# Fitting a nanobody to a DUF302 domain-containing protein

How does a binder cover a surface where charged and oily groups sit side by side? This site on a DUF302 domain-containing protein from Pseudomonadota mixes acids and arginines with nonpolar side chains. Burying hydrocarbon is generally favorable, but stripping water from a charge is costly unless a partner takes its place.

The target sequence is: MTTTPDFTGLKAEVVKAIQGVIQQFQPMEFHLEADGAGGARIRFGPVSLGDPYVQRETWIGAHIPPLVPYADIYPVFVRGDLLRADEKALVVPMTRNHIFMEQPAVQVSLRSNRRDAIRETVSIKLLKVIHWVKSQ

The starting nanobody is: QVQLQESGGGLVQAGGSLRLSCAASGSLSSINTVGWYRQAPGKQREFVAISYGDDTDYAGSVKGRFTISRDNAKNTVYLQMNSLEPEDTAVYYCNVSSIWRNYWGQGTQVTVSA

Co-folded model of the target and the binder:
Amino acid sequence: MTTTPDFTGLKAEVVKAIQGVIQQFQPMEFHLEADGAGGARIRFGPVSLGDPYVQRETWIGAHIPPLVPYADIYPVFVRGDLLRADEKALVVPMTRNHIFMEQPAVQVSLRSNRRDAIRETVSIKLLKVIHWVKSQ
Amino acid sequence: QVQLQESGGGLVQAGGSLRLSCAASGSLSSINTVGWYRQAPGKQREFVAISYGDDTDYAGSVKGRFTISRDNAKNTVYLQMNSLEPEDTAVYYCNVSSIWRNYWGQGTQVTVSA
């Protein structure tokens, strides 16, 4: 990781969630913007991608709201130029008309229905989403 | 570092054509993706077109009317816009990117009159 995150202004549970993301993903790049309300937008990676996509890796982006662990993490974002190797369109609910933290982004809008806030940490949610993206 | 400058915008009547150019200050041959985005007044910037290697993609509203291309020898990205409609009125931004590097141009205004 090329920079140490600045957690100024973030709520304790947001910091804990972000530290868990860093521990889980061991990112080489990590970017953070405070949201002004105790949460943060984060963008980090690389994370492995590959088949069925042309690109071998992506970043992951998400807003970590001030109400974690009780708030769901959605939508999640990945690189904006994501393309399928079979030339088919991105599978719903992936959509390309987004900018996240100044980056072109594909939005992955996957809500966690019947969410268990104790079991589904931010790290686990992000793993579930990227696994889903890779399986399409 | 790459700096981008768009040109070729202007006022055109509906049904007309424009070709936007985006000149880069550095080599485009090392850049994975080139793209065009647009922003109408009061709206968020939206995707128009991208090119990654030989692969392209377009927003549904412009597919069949707009064509993205690049000329690496001239360090220039193009957007050919045909059959323009008033709804295409916006500031058009060039983008070049890789996974970690991201460069935006300053924008060029396109106005399509009825």
């Amino acid at each position: 990781m090329t920079t140490t995150p600045d957690f100024t202004g973030l709520k304790a549970e947001v910091v804990k969630a972000i530290q868990g993301v860093i521990q889980q993903f061991q990112p080489m790049e990590f970017h953070l913007e405070a949201d002004g309300a105790g949460g943060a937008r984060i963008r980090f990676g690389p994370v492995s991608l590959g088949d069925p996509y042309v690109q071998r890796e992506t970043w992951i982006g998400a807003h970590i709201p001030p109400l974690v662990p009780y708030a769901d993490i959605y939508p999640v974002f990945v690189r904006g130029d994501l393309l399928r190797a079979d030339e088919k369109a991105l599978v719903v609910p992936m959509t390309r008309n987004h900018i996240f933290m100044e980056q072109p982004a594909v939005q992955v809008s996957l809500r966690s229905n019947r969410r268990d806030a104790i079991r589904e940490t931010v790290s686990i949610k992000l793993l579930k989403v990227i696994h889903w993206v890779k399986s399409q | 570092q790459v700096q981008l400058q768009e040109s070729g915008g202007g006022l055109v009547q509906a049904g007309g054509s424009l070709r936007l150019s985006c000149a880069a200050s550095g080599s485009l041959s090392s850049i994975n993706t080139v793209g065009w985005y647009r922003q109408a007044p009061g709206k968020q910037r939206e995707f128009v077109a991208i090119s990654y290697g030989d692969d392209t993609d377009y927003a549904g509203s412009v597919k069949g009317r707009f064509t993205i291309s690049r000329d690496n020898a001239k360090n220039t990205v193009y957007l050919q816009m045909n059959s323009l409609e008033p709804e295409d009125t916006a500031v058009y931004y060039c983008n070049v990117s890789s996974i970690w590097r991201n460069y935006w141009g300053q924008g060029t205004q396109v106005t399509v009159s009825a």

Every structure and outcome here comes from computation, and none from measurement. Numbering runs sequentially along each chain, without an antibody scheme. Each round makes substitutions in the current lead, the best binder design so far.

## The CDR2 and CDR3 contacts

Is I50A/Y52V/N102V a good idea or a bad idea for binding?

A bad idea: predicted binding drops sharply, and the starting design stays. In CDR2, Ile50 rests against target Asp81 and Arg96, and Tyr52 against target Val54 and Gln55. In CDR3, Asn102 hydrogen-bonds to the backbone of target Glu102. The variant cannot be placed reliably. Lost bulk and a lost polar group are plausible causes, but their effects cannot be separated.

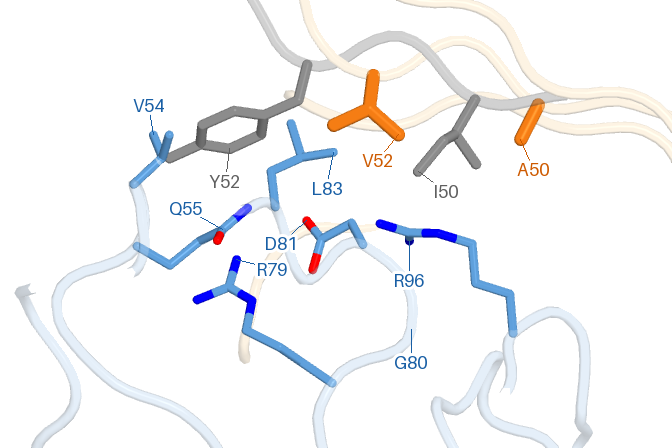
Y52V and I50A near target Val54, Gln55, Asp81 and Arg96, with old side chains gray, new ones orange and target residues blue. The close-ups each come from a single predicted structure, whose polar contacts are dashed; the text goes by what most predictions agree on, which may be fewer bonds.

True or false: I50E/D57G/I99R weakens predicted binding.

False; it barely shifts, and the lead is unchanged. Binder Asp57 gives up its salt bridge to target Arg96, but the new Glu50 forms one. In a shifted pose, binder Arg99 pairs with target Glu57 and makes a backbone hydrogen bond with target Arg79. The new charge pairs may offset the lost one.

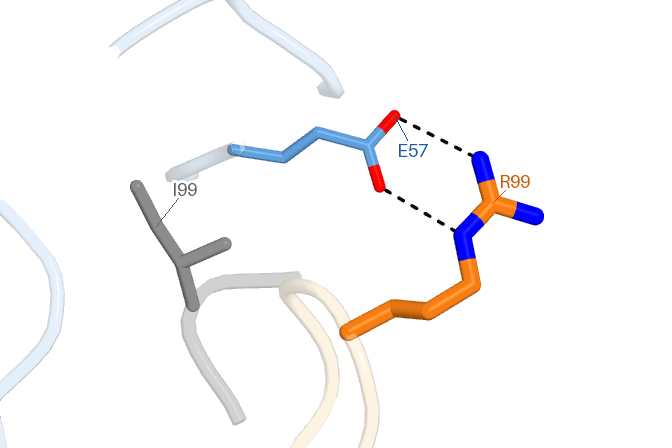
I99R beside target Glu57, with the old binder laid onto the new pose.

After G53R/I99L/N102Q, is the nanobody expected to bind more or less avidly?

More avidly, the prediction suggests, and this becomes the current lead. Binder Ile99 lay against target Glu57 and Thr58; leucine, branching farther from the backbone, meets Thr58, Trp59 and Arg79. Its neighbor Trp100 gains target His31 and Arg43. Binder Gln102 still touches target Gln103 but lacks the old hydrogen bond, and Arg53 finds no lasting partner. A better-seated CDR3 may explain the gain, though no substitution is tested alone.

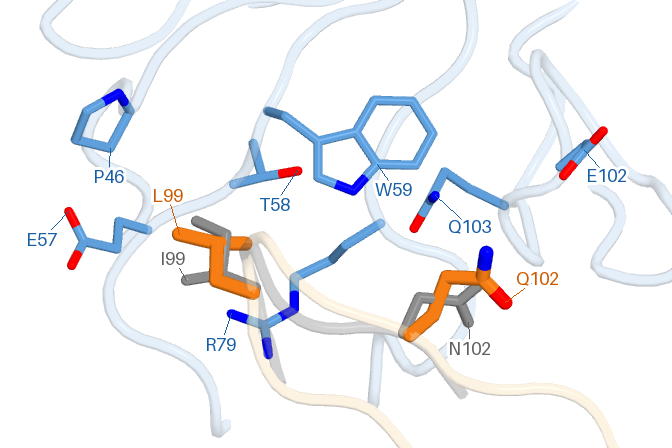
I99L and N102Q with target Thr58, Trp59, Arg79, Glu102 and Gln103.

## The CDR2 acids and the base of CDR3

Say whether D57S raises predicted binding.

It doesn't; it lowers it, so the lead keeps Asp57. That aspartate forms a salt bridge with target Arg96 and leans on target Leu83, whereas the small, neutral serine only grazes them. Binder Ile50 also loses touch with Arg96. Unlike in the earlier round with Glu50, no replacement acid arrives, which suggests that the charge pair matters.

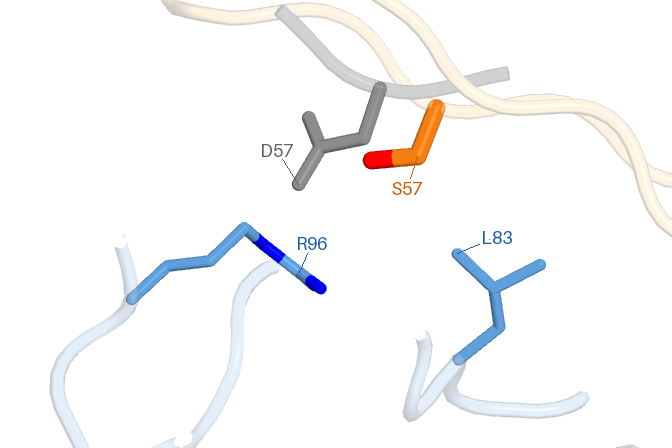
D57S beside target Leu83 and Arg96.

What is the expected binding outcome of N95R relative to the current lead?

Likely much impaired, and the substitution is dropped. Binder Asn95, at the base of CDR3, only brushes target Pro104. The arginine instead meets target Val54, with the nanobody docked differently. A long, charged side chain may not fit here in the original arrangement.

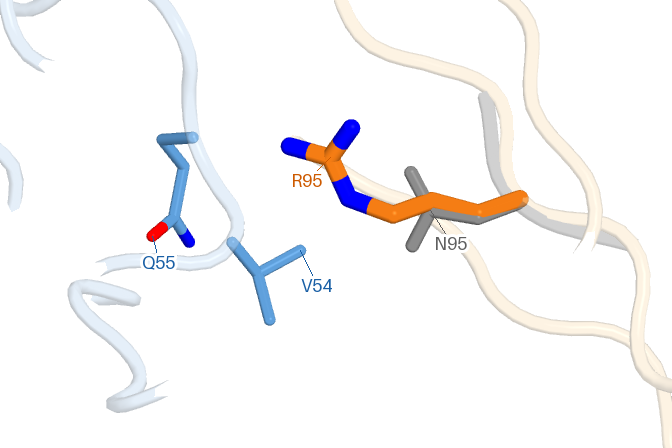
N95R near target Val54 and Gln55, with the old binder laid onto the new pose.

Before D55Y goes on an order sheet, does it hurt predicted binding?

No, it helps, and it joins the current lead. Binder Asp55 sits close to target Glu87, one negative charge beside another. Tyrosine removes that charge and spreads its ring across target Val54, Ala85 and Glu87. Relief of repulsion and added packing probably both contribute.

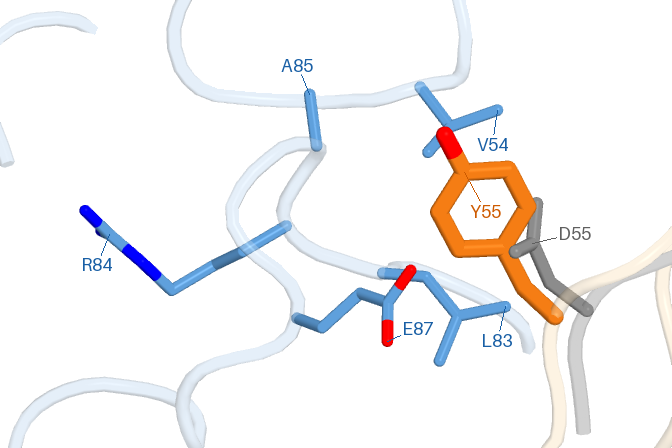
D55Y among target Val54, Ala85 and Glu87.

## CDR2 and the tip of CDR3

Is Y55L/D57Q/L99K a good or a bad idea for binding?

A bad one; modelled binding drops, and the lead stands. Binder Leu55 misses target Ala85, and Gln57 offers target Arg96 a hydrogen bond in place of a salt bridge. Binder Lys99 trades leucine's packing for a backbone hydrogen bond with target Arg79. The pose shifts, and target Asp81 switches its hydrogen bond from binder Thr33 to Ser97. Any of these exchanges could contribute.

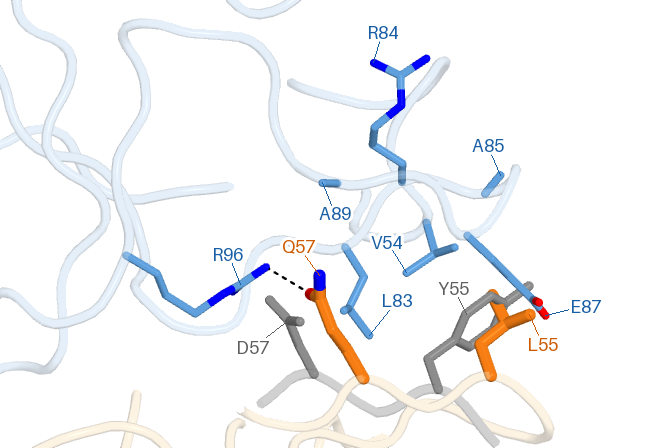
Y55L and D57Q with target Val54, Leu83, Ala85, Glu87 and Arg96.

True or false: Y52T/L99Y/W100Y makes the nanobody a weaker predicted binder.

True, far weaker, and it is set aside. In the lead, Trp100 nestles among target Glu29, His31, Arg43 through Pro46, and Trp59. This round shrinks that ring system, enlarges neighboring Leu99 and removes the ring of binder Tyr52. No dependable pose emerges, so disrupted packing is only an inference.

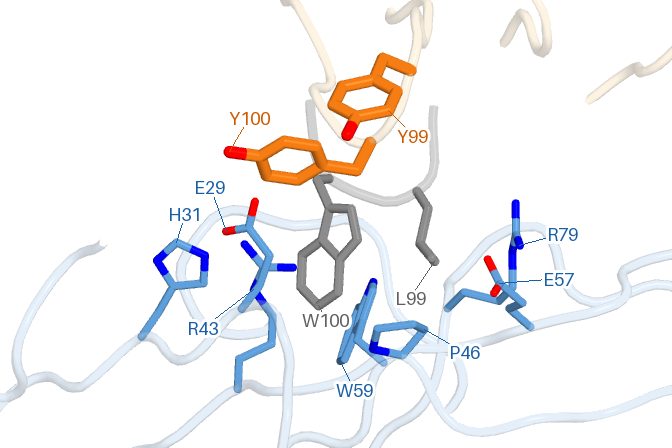
W100Y and L99Y laid onto the earlier design's pose, near target Glu29, Pro46, Trp59 and Arg79.

After R53F/D57L/L99K, does the modelled nanobody bind more or less avidly?

Much less avidly, it seems, so the lead holds. Binder Phe53 finds no stable contact. Leu57 touches target Leu83 and Arg96 but cannot pair with the arginine's charge. Binder Lys99 merely skims target Glu57, giving up leucine's packing, and Ile50 parts from target Leu83 and Arg96. Both loops appear to lose grip.

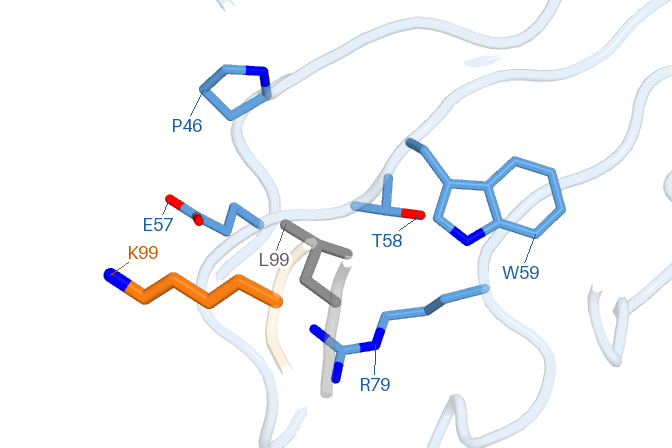
L99K near target Glu57, Thr58, Trp59 and Arg79.

## CDR1 and the patch around target Asp81

Say whether I31S/N32D/D54R raises predicted binding.

It does, and all three substitutions enter the current lead. None of these CDR1 and CDR2 positions holds a steady contact before or after. Elsewhere, binder Tyr52 exchanges target Gln55 for Leu83, while binder Leu99 gains target Glu57 and loses Trp59 and Arg79. The contacts do not explain the improvement; loop shape or overall charge might.

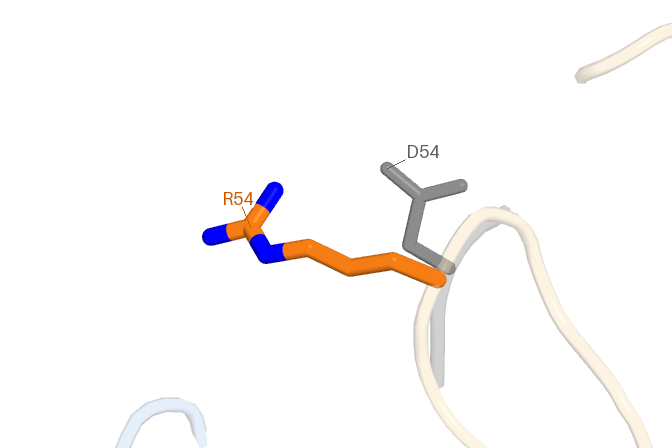
D54R, with no target residue close enough to be drawn.

Report the expected binding outcome of I50T relative to the current lead.

Likely severely impaired, so Ile50 stays. This CDR2 isoleucine fits against target Asp81, Leu83 and Arg96. Threonine is also branched, but smaller and polar, and makes only glancing contact with Asp81 and Arg96. The position seems to need enough reach to engage this patch, which the earlier Glu50 may have achieved through its salt bridge.

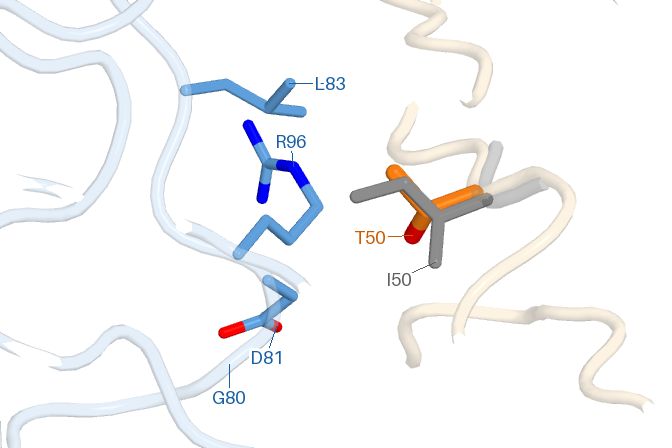
I50T beside target Gly80, Asp81, Leu83 and Arg96.

Before anyone orders T33V/Y55G/L99V, is it expected to hurt binding?

Yes, predicted binding suffers badly, and the lead is retained. Valine lacks the hydroxyl of CDR1 Thr33, which hydrogen-bonds to target Asp81. Glycine erases the ring of binder Tyr55, and Val99 shortens the side chain facing target Glu57 and Thr58. With no trustworthy pose, the loss cannot be divided among them.

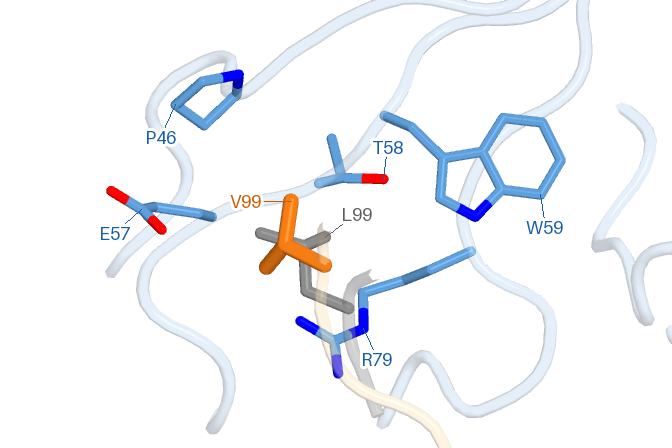
L99V near target Glu57, Thr58, Trp59 and Arg79.

## The surfaces around target Trp59 and Arg96

What about D57W/S98W/W100L: good idea or bad idea for binding?

Bad idea; computed binding falls steeply, and nothing carries forward. Binder Leu100 keeps target Glu29, Gly45 and Trp59 but loses Arg43, Phe44 and Pro46. Binder Trp57 lies against target Asp81 and Arg96 without a salt bridge. Where Ser98 brushed target Arg79, Trp98 finds no lasting partner. The new tryptophans apparently cannot make up for what is removed.

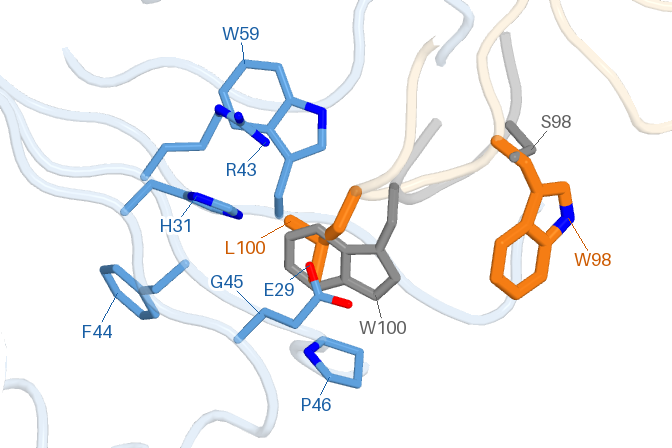
W100L and S98W with target Glu29, Arg43, Phe44, Pro46 and Trp59.

True or false: Y52F/D57S/W100Y weakens predicted binding.

True, by a wide margin, and the lead remains. Binder Phe52 keeps target Val54 but loses Leu83, and Ser57 again forfeits the salt bridge. Binder Tyr100 hydrogen-bonds to the backbone of target Gly45, yet no longer reaches Arg43, Phe44 or Trp59. D57S alone cost less in an earlier lead, so the aromatic substitutions probably add to the damage.

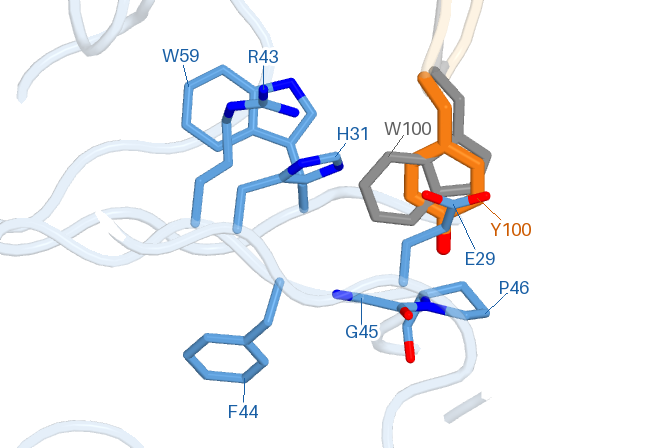
W100Y among target Glu29, Arg43, Gly45, Pro46 and Trp59.

After D57N, should the nanobody bind more or less avidly?

Less avidly, according to the prediction, so Asp57 is kept. Asparagine is nearly the same size but uncharged. It hydrogen-bonds to target Arg96 and touches Leu83, and binder Gln102 gains a hydrogen bond to the backbone of target Glu102. That it still falls short is the clearest sign that the charge itself matters.

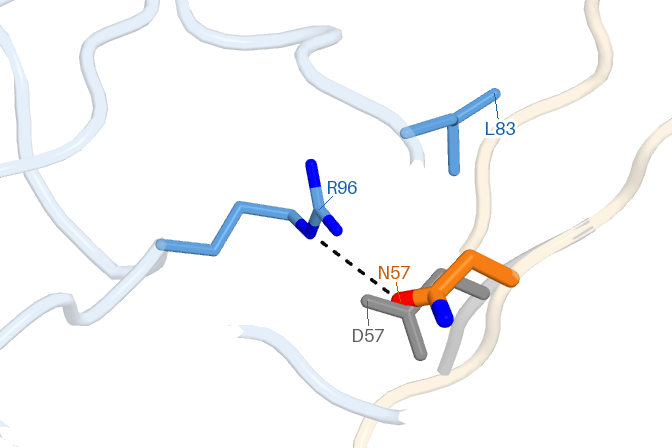
D57N beside target Leu83 and Arg96.

Say whether I50Y/S98E/L99V raises predicted binding.

It doesn't; it lowers it greatly, leaving the lead in place. Tyrosine may be too bulky for the spot binder Ile50 occupies against target Asp81, Leu83 and Arg96. In CDR3, Glu98 adds a charge where serine hardly met target Arg79, and Val99 trims a packing side chain. The variant's placement is too uncertain to distinguish these explanations.

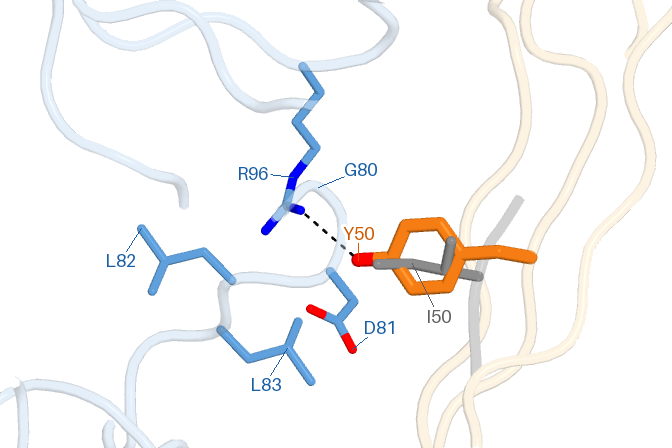
I50Y near target Asp81, Leu82, Leu83 and Arg96.

How is T33N/Y52Q/W100F expected to bind relative to the current lead?

Likely far more weakly, and it is not adopted. Asn33 changes the shape of the binder's partner for target Asp81, Gln52 removes a ring from beside target Val54 and Leu83, and Phe100 offers less surface than tryptophan. No credible pose results, so the contacts cannot show which change matters most.

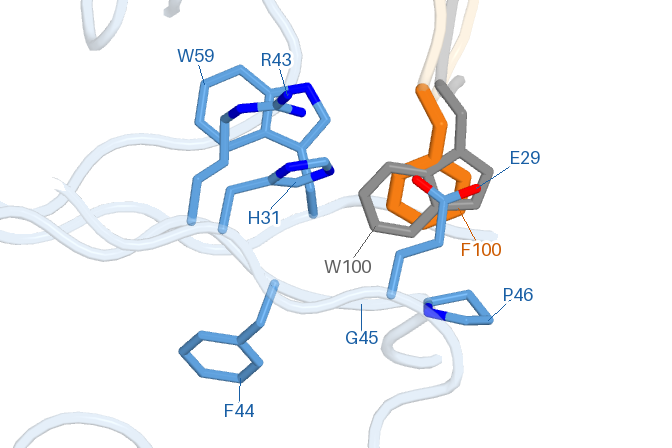
W100F among target Glu29, Arg43, Phe44, Pro46 and Trp59.

## The whole interface

The best design overall carries I31S/N32D/G53R/D54R/D55Y/I99L/N102Q. It is predicted to bind far better than the starting nanobody, and its interface is modelled with confidence.

Its sequence is: QVQLQESGGGLVQAGGSLRLSCAASGSLSSSDTVGWYRQAPGKQREFVAISYRRYTDYAGSVKGRFTISRDNAKNTVYLQMNSLEPEDTAVYYCNVSSLWRQYWGQGTQVTVSA

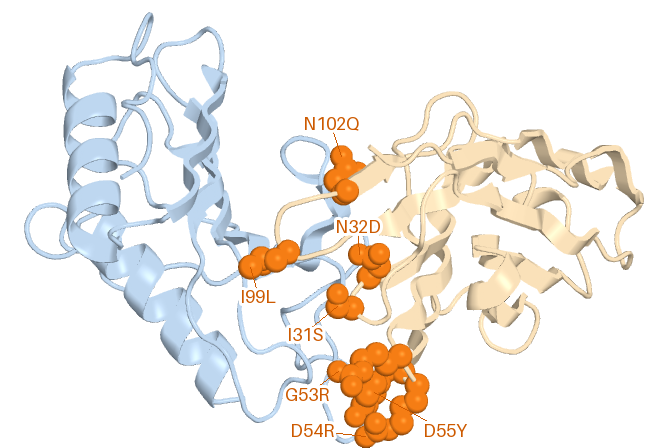
The final complex, with the target pale blue, the binder pale orange and side chains that differ from the start as orange spheres.

What does this target want from a binder? The clearest evidence comes from single substitutions in CDR2. The predictions favor isoleucine at binder position 50, against target Asp81, Leu83 and Arg96. They favor an acid paired with that arginine, supplied by binder Asp57, and tyrosine over aspartate at position 55, beside target Glu87.

In CDR3, they favor the broad ring system of Trp100, with leucine at position 99. Every round that replaces Trp100 fares far worse, as does every round that replaces binder Thr33 or Tyr52. This suggests keeping a small hydrogen-bonding residue by target Asp81 and a tyrosine by target Val54, although these four positions change only alongside others. The binder's framework contributes untested aromatic contacts: Tyr37 and Trp104 meet target Pro104, and Phe47 meets target Arg96 and Asn97.

The predictions disfavor leaving target Arg96 without an acidic partner, placing a negative charge next to target Glu87, putting a small polar residue at binder position 50, and introducing arginine at binder position 95.